# Editing a nanobody against a galectin

The target is a mammalian galectin, a member of a family of β-galactoside-binding proteins. The site spans several β-strands and their flanking loops, where aromatic and charged side chains lie close together.

Target sequence: MAGSFNVPHRTSLPEGIRVGTVLRIRGLVPDKAGRFYVNLLCSEEPGSDAALHFNPRLDESTVVFNSLERGTWGAEERGSGIPFQRGQPFDVLLIATEDGFKAVIADSEYHHFRYRIPPGRVRALEVGGDLQLELVKIF

Starting nanobody: EVQLVESGGGLVQPGRSLTLSCAASGSISEYSIMGWYRQAPGKQRELVAAINIWGTGYADSVKGRFTISRDNAKNSIYLQMNSLRPEDTALYYCARQDYARAPLAYWGQGTQVTVSS

Co-folded model of the target and the binder:
Amino acid sequence: MAGSFNVPHRTSLPEGIRVGTVLRIRGLVPDKAGRFYVNLLCSEEPGSDAALHFNPRLDESTVVFNSLERGTWGAEERGSGIPFQRGQPFDVLLIATEDGFKAVIADSEYHHFRYRIPPGRVRALEVGGDLQLELVKIF
Amino acid sequence: EVQLVESGGGLVQPGRSLTLSCAASGSISEYSIMGWYRQAPGKQRELVAAINIWGTGYADSVKGRFTISRDNAKNSIYLQMNSLRPEDTALYYCARQDYARAPLAYWGQGTQVTVSS
């Protein structure tokens, strides 16, 4: 049964992320969406580091990738174009490779975000912002 | 458009307590991470405590001594600081970050806490 999740949504990842881990996020972009995010967080406590901040921005027509360390955002990386549309479903894979997270959106590689924080430090996945969340799956 | 105002700082003796307050002028959402940071002279600003919809987090140096709390009706957060030590002397800032609006962050002007004999 695919159902809507309440956002923000959090899933515990107690063993972290290893090479080959795939995170799948599916949902719908609302008609008036600005942006939404997927965070890979290093603790279930607030204020923790984020190994990845994955941030589709309909309001800026791009996807922003970043990290958060000790309260300070790192350098933004931006992909080309915006592979999301308001009112439409989406399907995102975040794939842990040997040297970074690969984002595959609608079956097309969008961006490769090199690790700044070891993925083994990840302890939680958070999804929030302007989306209707339908599936979060870890393989 | 969000303003944060800290109060409650002062000069106290070691071992005593203080409560810091931070009033926000805008709404606090379920995406907000509210927190207290501090900066001592010659040091980098560091996280002290943070709170969101799921819970609280603390720097190791203050665990067991400091408690962050939230009053949604007053749109405020608090930092209860017990068993104060000279090394807690710093300018304490209230801050708000929203993951949905990264990297936008709001900071207060700070309130001084001085712990000395």
């Amino acid at each position: 049964m695919a159902g809507s999740f309440n956002v923000p949504h959090r899933t515990s990842l107690p063993e972290g992320i290893r090479v080959g881990t795939v995170l799948r996020i599916r949902g719908l972009v609302p008609d008036k969406a600005g942006r939404f995010y997927v965070n890979l967080l290093c603790s279930e406590e607030p204020g923790s580091d984020a190994a990845l901040h994955f941030n589709p921005r309909l309001d800026e027509s791009t996807v922003v990738f970043n990290s958060l360390e000790r309260g300070t955002w790192g350098a933004e990386e931006r992909g080309s174009g915006i592979p999301f549309q308001r009112g439409q479903p989406f399907d995102v894979l975040l794939i842990a490779t040997e040297d970074g997270f690969k984002a595959v959106i609608a079956d097309s590689e969008y961006h490769h975000f090199r690790y700044r924080i070891p993925p083994g430090r990840v302890r939680a996945l958070e999804v929030g912002g302007d989306l209707q969340l339908e599936l979060v799956k870890i393989f | 458009e969000v303003q944060l105002v800290e109060s409650g700082g002062g000069l106290v003796q070691p071992g005593r307590s203080l409560t810091l307050s931070c009033a926000a002028s805008g709404s606090i959402s379920e995406y907000s991470i509210m927190g207290w940071y501090r900066q001592a002279p010659g040091k980098q600003r560091e996280l002290v405590a943070a709170i969101n919809i799921w819970g609280t987090g603390y720097a190791d140096s203050v665990k067991g001594r400091f408690t962050i709390s939230r009053d949604n009706a007053k749109n405020s957060i608090y930092l209860q600081m017990n068993s104060l030590r000279p090394e807690d002397t710093a300018l304490y800032y209230c801050a708000r970050q929203d993951y949905a609006r990264a990297p936008l962050a709001y900071w207060g002007q700070g309130t001084q806490v001085t712990v000395s004999s």

All structures and outcomes come from computational prediction, and none is measured. Each step edits the incumbent, the best design so far, and its edits carry forward only if the variant becomes the new incumbent. Residues are numbered sequentially along each chain, without an antibody numbering scheme.

## Step 1: I53M, T56N, Y99L

With I53M, T56N and Y99L, the nanobody is expected to be a weaker binder than the starting design. In CDR3, Tyr99 lies against target Tyr37, Asn39, Leu41, Trp73 and Glu126, whereas leucine reaches only Trp73. The CDR2 edits leave their contacts unchanged, so losing the broad aromatic ring is the likeliest cause.

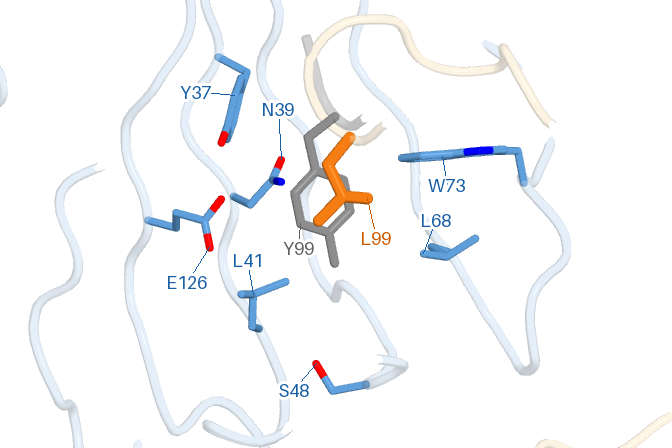
Y99L is shown with the old side chain in gray, the new one in orange, and target residues including Tyr37, Trp73 and Glu126 in blue. Only one of the repeated predictions is pictured each time, with dashes for its possible hydrogen bonds; a bond that most other predictions lack is treated as absent in the text.

## Step 2: Y31F, A50V

Y31F and A50V are expected to give a much weaker binder. Tyr31 of CDR1 rests on target Pro8, Tyr37, Gly128 and Gly129 and hydrogen-bonds to the Gly129 backbone, while Ala50 of CDR2 meets target Pro46. The variant cannot be placed reliably, so the missing hydroxyl and crowding by valine remain only possible explanations.

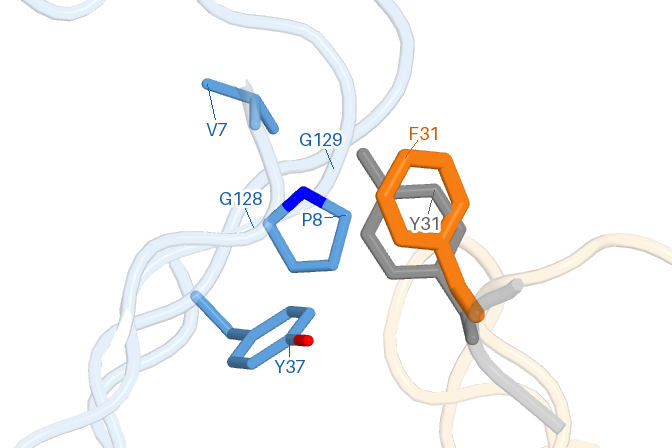
Y31F is shown with target Val7, Pro8, Tyr37, Gly128 and Gly129.

## Step 3: G55V, A102N

A much weaker binder is expected from G55V and A102N. Binder Gly55 grazes target Pro46. Binder Ala102 sits against target His53 and Trp73, and its backbone hydrogen-bonds to target Arg57. Larger side chains may fit poorly at either position, but the variant's placement is too uncertain to tell.

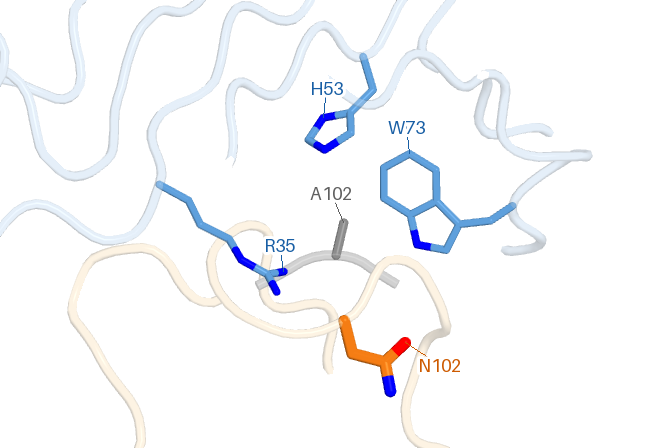
A102N is shown with target Arg35, His53 and Trp73.

## Step 4: E30K, R101K

The E30K and R101K variant is expected to be a stronger binder and becomes the incumbent. In CDR1, Lys30 keeps glutamate's contact with target Pro8 and adds a hydrogen bond to the target's Val7 backbone. Binder position 101 makes no consistent contact before or after. Lysine's ability to donate a hydrogen bond plausibly explains the gain, although the edits are not tested separately.

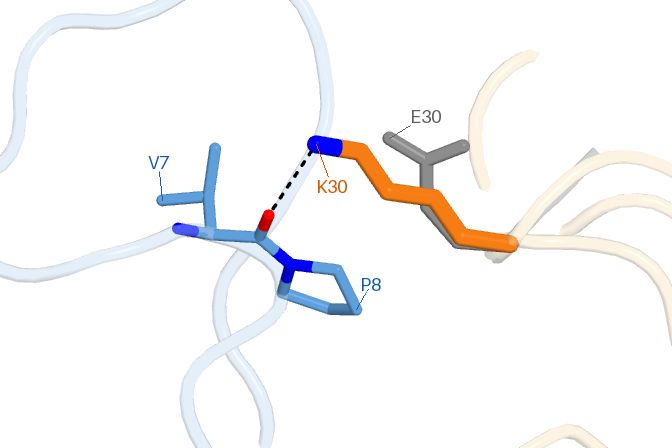
E30K is shown with target Val7 and Pro8.

## Step 5: I51V, T56E, A100L

Together, I51V, T56E and A100L are expected to make a stronger binder, and all are carried forward. Binder Ala100 only skims target Arg35, Tyr37 and Gly129. Leucine packs against them, and its backbone hydrogen-bonds to Arg35, suggesting that a larger nonpolar side chain fills this patch better.

The CDR2 edits stay peripheral but may contribute. Elsewhere, framework Lys63 gains a salt bridge to target Glu45, binder Tyr99 leaves target Asn39 and Leu41, and binder Ala102 loses a backbone hydrogen bond to target Arg35.

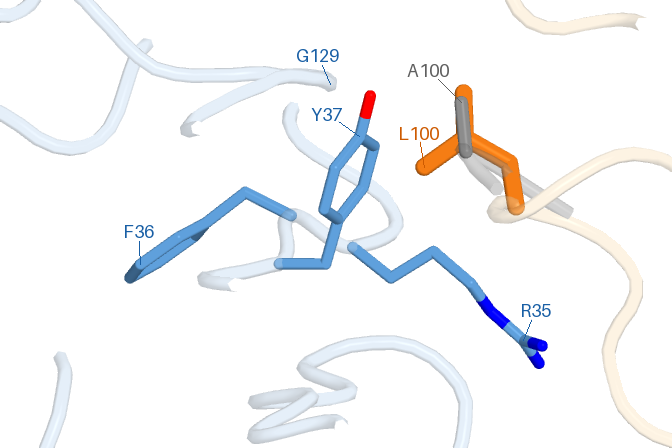
A100L is shown with target Arg35, Phe36, Tyr37 and Gly129.

## Step 6: Y31T, W54E, E56Y

After Y31T, W54E and E56Y, the design is expected to be a weaker binder. Binder Thr31 retains only target Tyr37, losing the hydrogen bond to Gly129. In CDR2, Glu54 forms a salt bridge with target Arg10 but gives up tryptophan's packing on Pro8, Arg10 and Glu126. Binder position 56 stays marginal. The new charge pair apparently cannot make up for the lost aromatic surface.

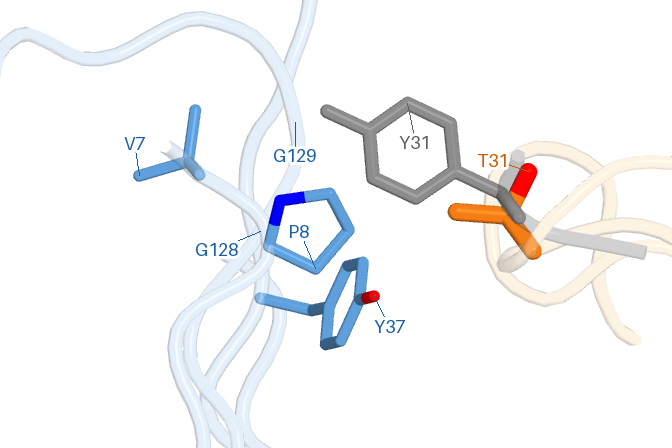
Y31T is shown with target Val7, Pro8, Tyr37, Gly128 and Gly129.

## Step 7: L100D, A102R, L104R

L100D, A102R and L104R yield what is expected to be a weaker binder. Binder Asp100 hardly reaches the patch that leucine covered, and binder Arg102 loses alanine's contacts with target His53, Trp73 and Arg57. Binder position 104 still only brushes target Trp73. Despite new backbone hydrogen bonds from neighboring CDR3 residues, these charges seem ill suited to a largely aromatic surface.

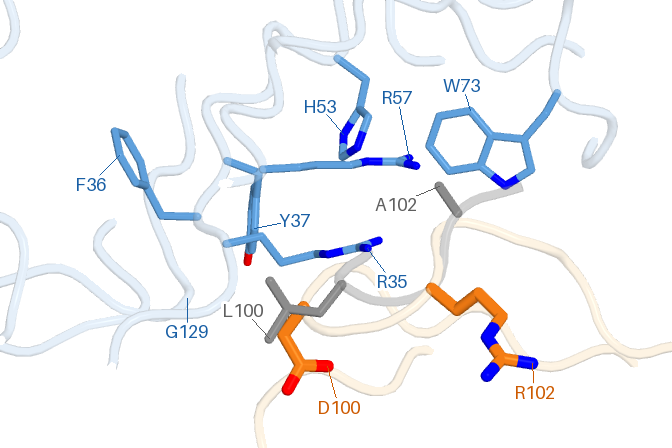
L100D and A102R are shown with target residues including Arg35, Tyr37, His53 and Trp73.

## Step 8: V51I, L100S, A102P

The combination of V51I, L100S and A102P is expected to be a far weaker binder. Binder position 51 remains peripheral, while the small, polar Ser100 keeps only target Tyr37. Binder Pro102 meets target Arg35 in place of His53, Trp73 and Arg57, and binder Pro103 also leaves Trp73. Proline's constrained backbone may reshape CDR3, compounding the loss of leucine.

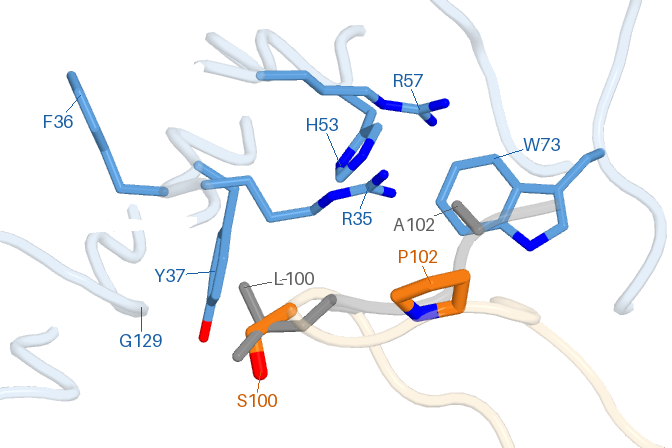
L100S and A102P are shown with target residues including Arg35, Tyr37, Arg57 and Trp73.

## Step 9: Y58N, P103I

Y58N with P103I is expected to produce a weaker binder. Binder Tyr58 hydrogen-bonds through its backbone to target Glu45, and binder Pro103 lies on target Trp73 and Glu76. Neither replacement holds a lasting contact, and the salt bridge from binder Lys63 disappears. Proline's ring probably suits the flat tryptophan face, although the CDR2 edit may matter as much.

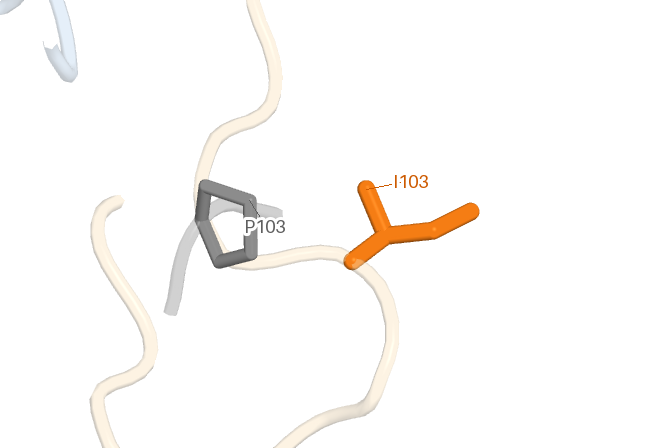
P103I is shown with the old binder laid onto the new pose and no target residue near enough to draw.

## Step 10: K30F, G57N

The nanobody carrying K30F and G57N is expected to be a weaker binder. Binder Phe30 still touches target Pro8 but lacks lysine's hydrogen bond to Val7. In CDR2, Asn57 packs on target Glu45 and Pro46, which glycine only grazed, and hydrogen-bonds to the Pro46 backbone. However, binder Tyr58 and Lys63 lose their bonds to Glu45, so the added contacts may displace more useful ones.

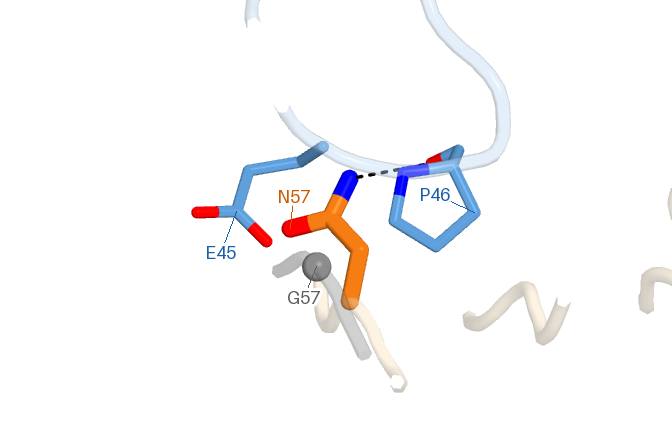
G57N is shown with target Glu45 and Pro46.

## Step 11: L100I, P103G

A weaker binder is expected with L100I and P103G. Binder Ile100 keeps target Tyr37 and Gly129 but loses both packing and hydrogen bonding with Arg35. Binder Gly103 scarcely meets target Trp73. Side-chain branching may matter at position 100, while glycine removes proline's ring and probably loosens the loop.

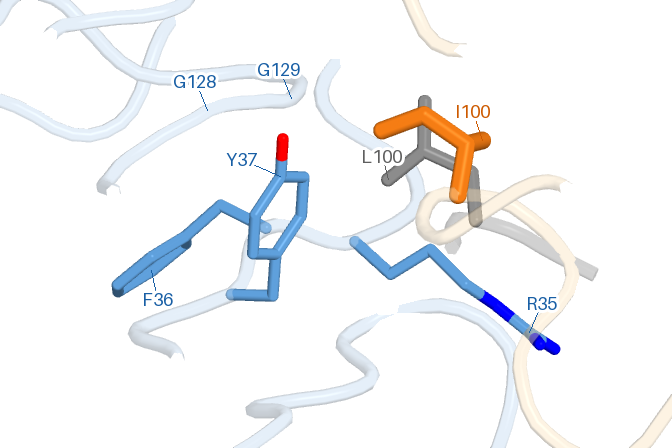
L100I is shown with target residues including Arg35, Tyr37 and Gly129.

## Step 12: I33R, E56D

I33R and E56D are expected to leave the nanobody a weaker binder. In CDR1, Arg33 trades isoleucine's packing on target Pro46 for contact with Gly47 and a hydrogen bond to the target's Ser48 backbone. Binder Asp56 stays at the margin, and framework Arg45 loses its hydrogen bond to target Thr72. A compact nonpolar side chain may fit this loop better than a long, charged one.

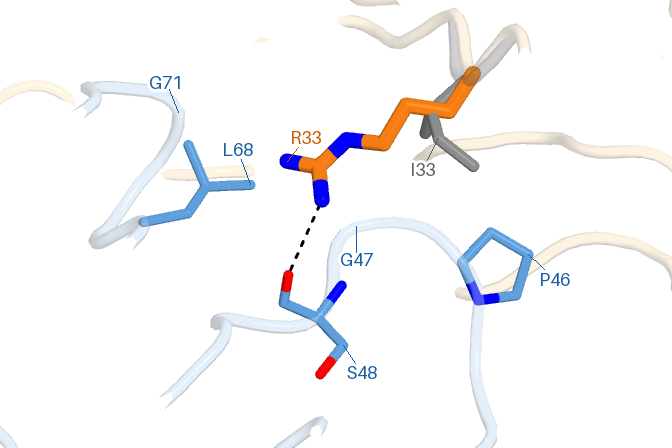
I33R is shown with target residues including Pro46, Gly47 and Ser48.

## Step 13: Y31W, Y99H

With Y31W and Y99H, a much weaker binder is expected. Binder Trp31 gains target Val7 but loses Tyr37 and the Gly129 hydrogen bond, and binder Lys30 no longer bonds to Val7. Binder His99 keeps target Tyr37 and Trp73 and adds hydrogen bonds to Asn39 and His53, but leaves Glu126. Aromatic character alone therefore seems insufficient at one or both positions.

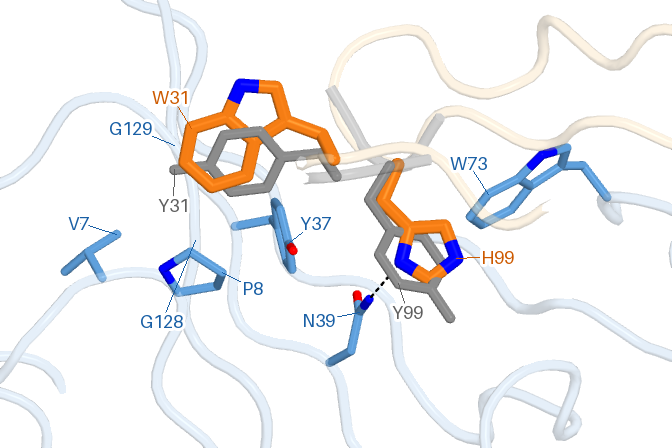
Y99H and Y31W are shown with target residues including Pro8, Tyr37, Asn39 and Trp73.

## Step 14: K30P, L100G, P103S

The K30P, L100G and P103S variant is expected to be a far weaker binder. Binder Pro30 has no stable contact, and binder Gly100 only skims target Arg35 and Tyr37. Binder Ser103 exchanges packing on target Trp73 and Glu76 for a hydrogen bond to Arg57. Unedited binder Tyr31 also loses packing and its hydrogen bond, suggesting that the disruption spreads beyond the edited positions.

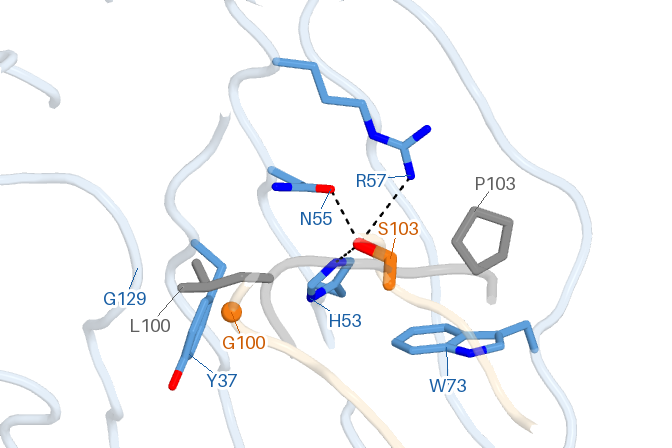
P103S and L100G are shown near target Tyr37, Arg57 and Trp73, with the old binder laid onto the new pose.

## Step 15: G57R, Y99K

G57R and Y99K are expected to give a much weaker binder. Binder Arg57 forms a salt bridge with target Glu45, as binder Lys99 does with target Glu126. However, the lysine loses target Trp73 and sits near the like charge of target Arg10. Framework Tyr37, Arg45 and Leu47 also lose contacts. Repulsion and lost packing probably outweigh the new salt bridges.

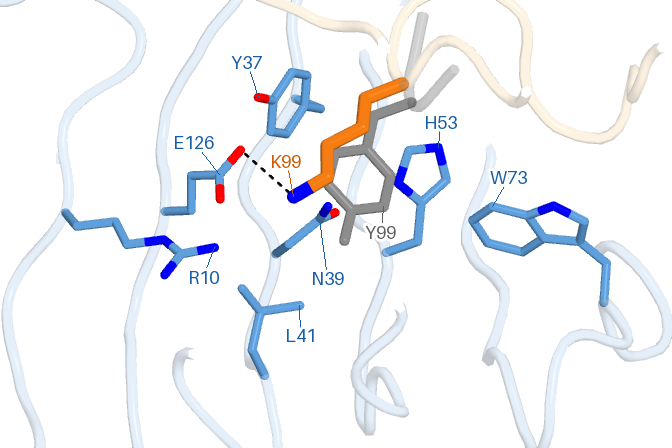
Y99K is shown with target residues including Arg10, Tyr37, Trp73 and Glu126.

## Step 16: K30R, L100E

Pairing K30R with L100E is expected to make a far weaker binder. Binder Arg30 preserves the charge but not lysine's contacts with target Val7 and Pro8. Binder Glu100 touches only target Tyr37 and forms no salt bridge with Arg35. As in step 14, binder Tyr31 loses packing and its hydrogen bond, so its placement may depend on binder positions 30 and 100.

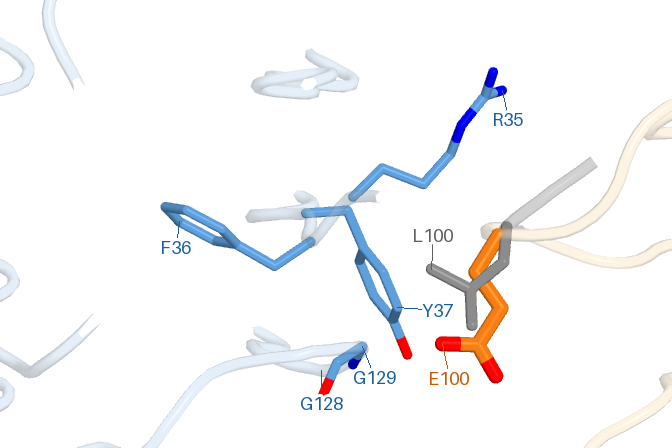
L100E is shown with target residues including Arg35, Tyr37 and Gly129.

## Final design: E30K, I51V, T56E, A100L, R101K

The best design is the incumbent from step 5. It is expected to be a much stronger binder than the starting nanobody, and its interface is predicted with confidence.

Final sequence: EVQLVESGGGLVQPGRSLTLSCAASGSISKYSIMGWYRQAPGKQRELVAAVNIWGEGYADSVKGRFTISRDNAKNSIYLQMNSLRPEDTALYYCARQDYLKAPLAYWGQGTQVTVSS

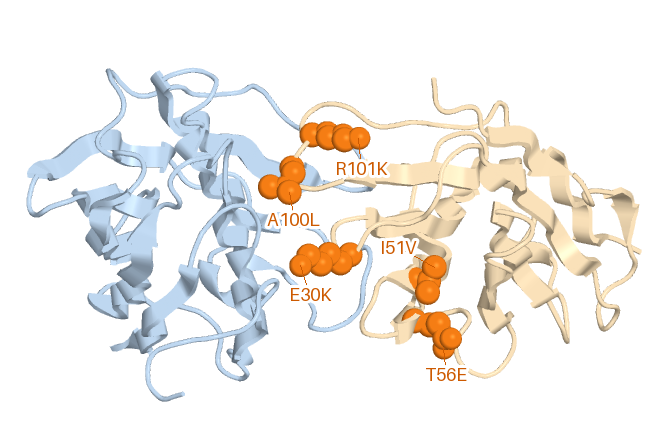
The final complex is shown with the target in pale blue, the binder in pale orange, and side chains that differ from the start as orange spheres.

The predictions favor close packing supported by hydrogen bonds involving the backbone, although each positional preference is inferred from combined edits. In CDR1, they favor Lys30 and Tyr31, which bond to the target backbone at Val7 and Gly129. In CDR3, they favor the broad ring of Tyr99, nonpolar Leu100 against the target's Arg35 and Tyr37, and small Ala102 with rigid Pro103 against its Trp73.

Around these, the preferred binder keeps nonpolar Ile33 on target Pro46, aromatic Trp54 over target Pro8 and Arg10, and framework Lys63 paired with target Glu45. The predictions disfavor shrinking the aromatic residues, placing charge at binder positions 99, 100 or 102, and trading established packing for a new salt bridge or hydrogen bond.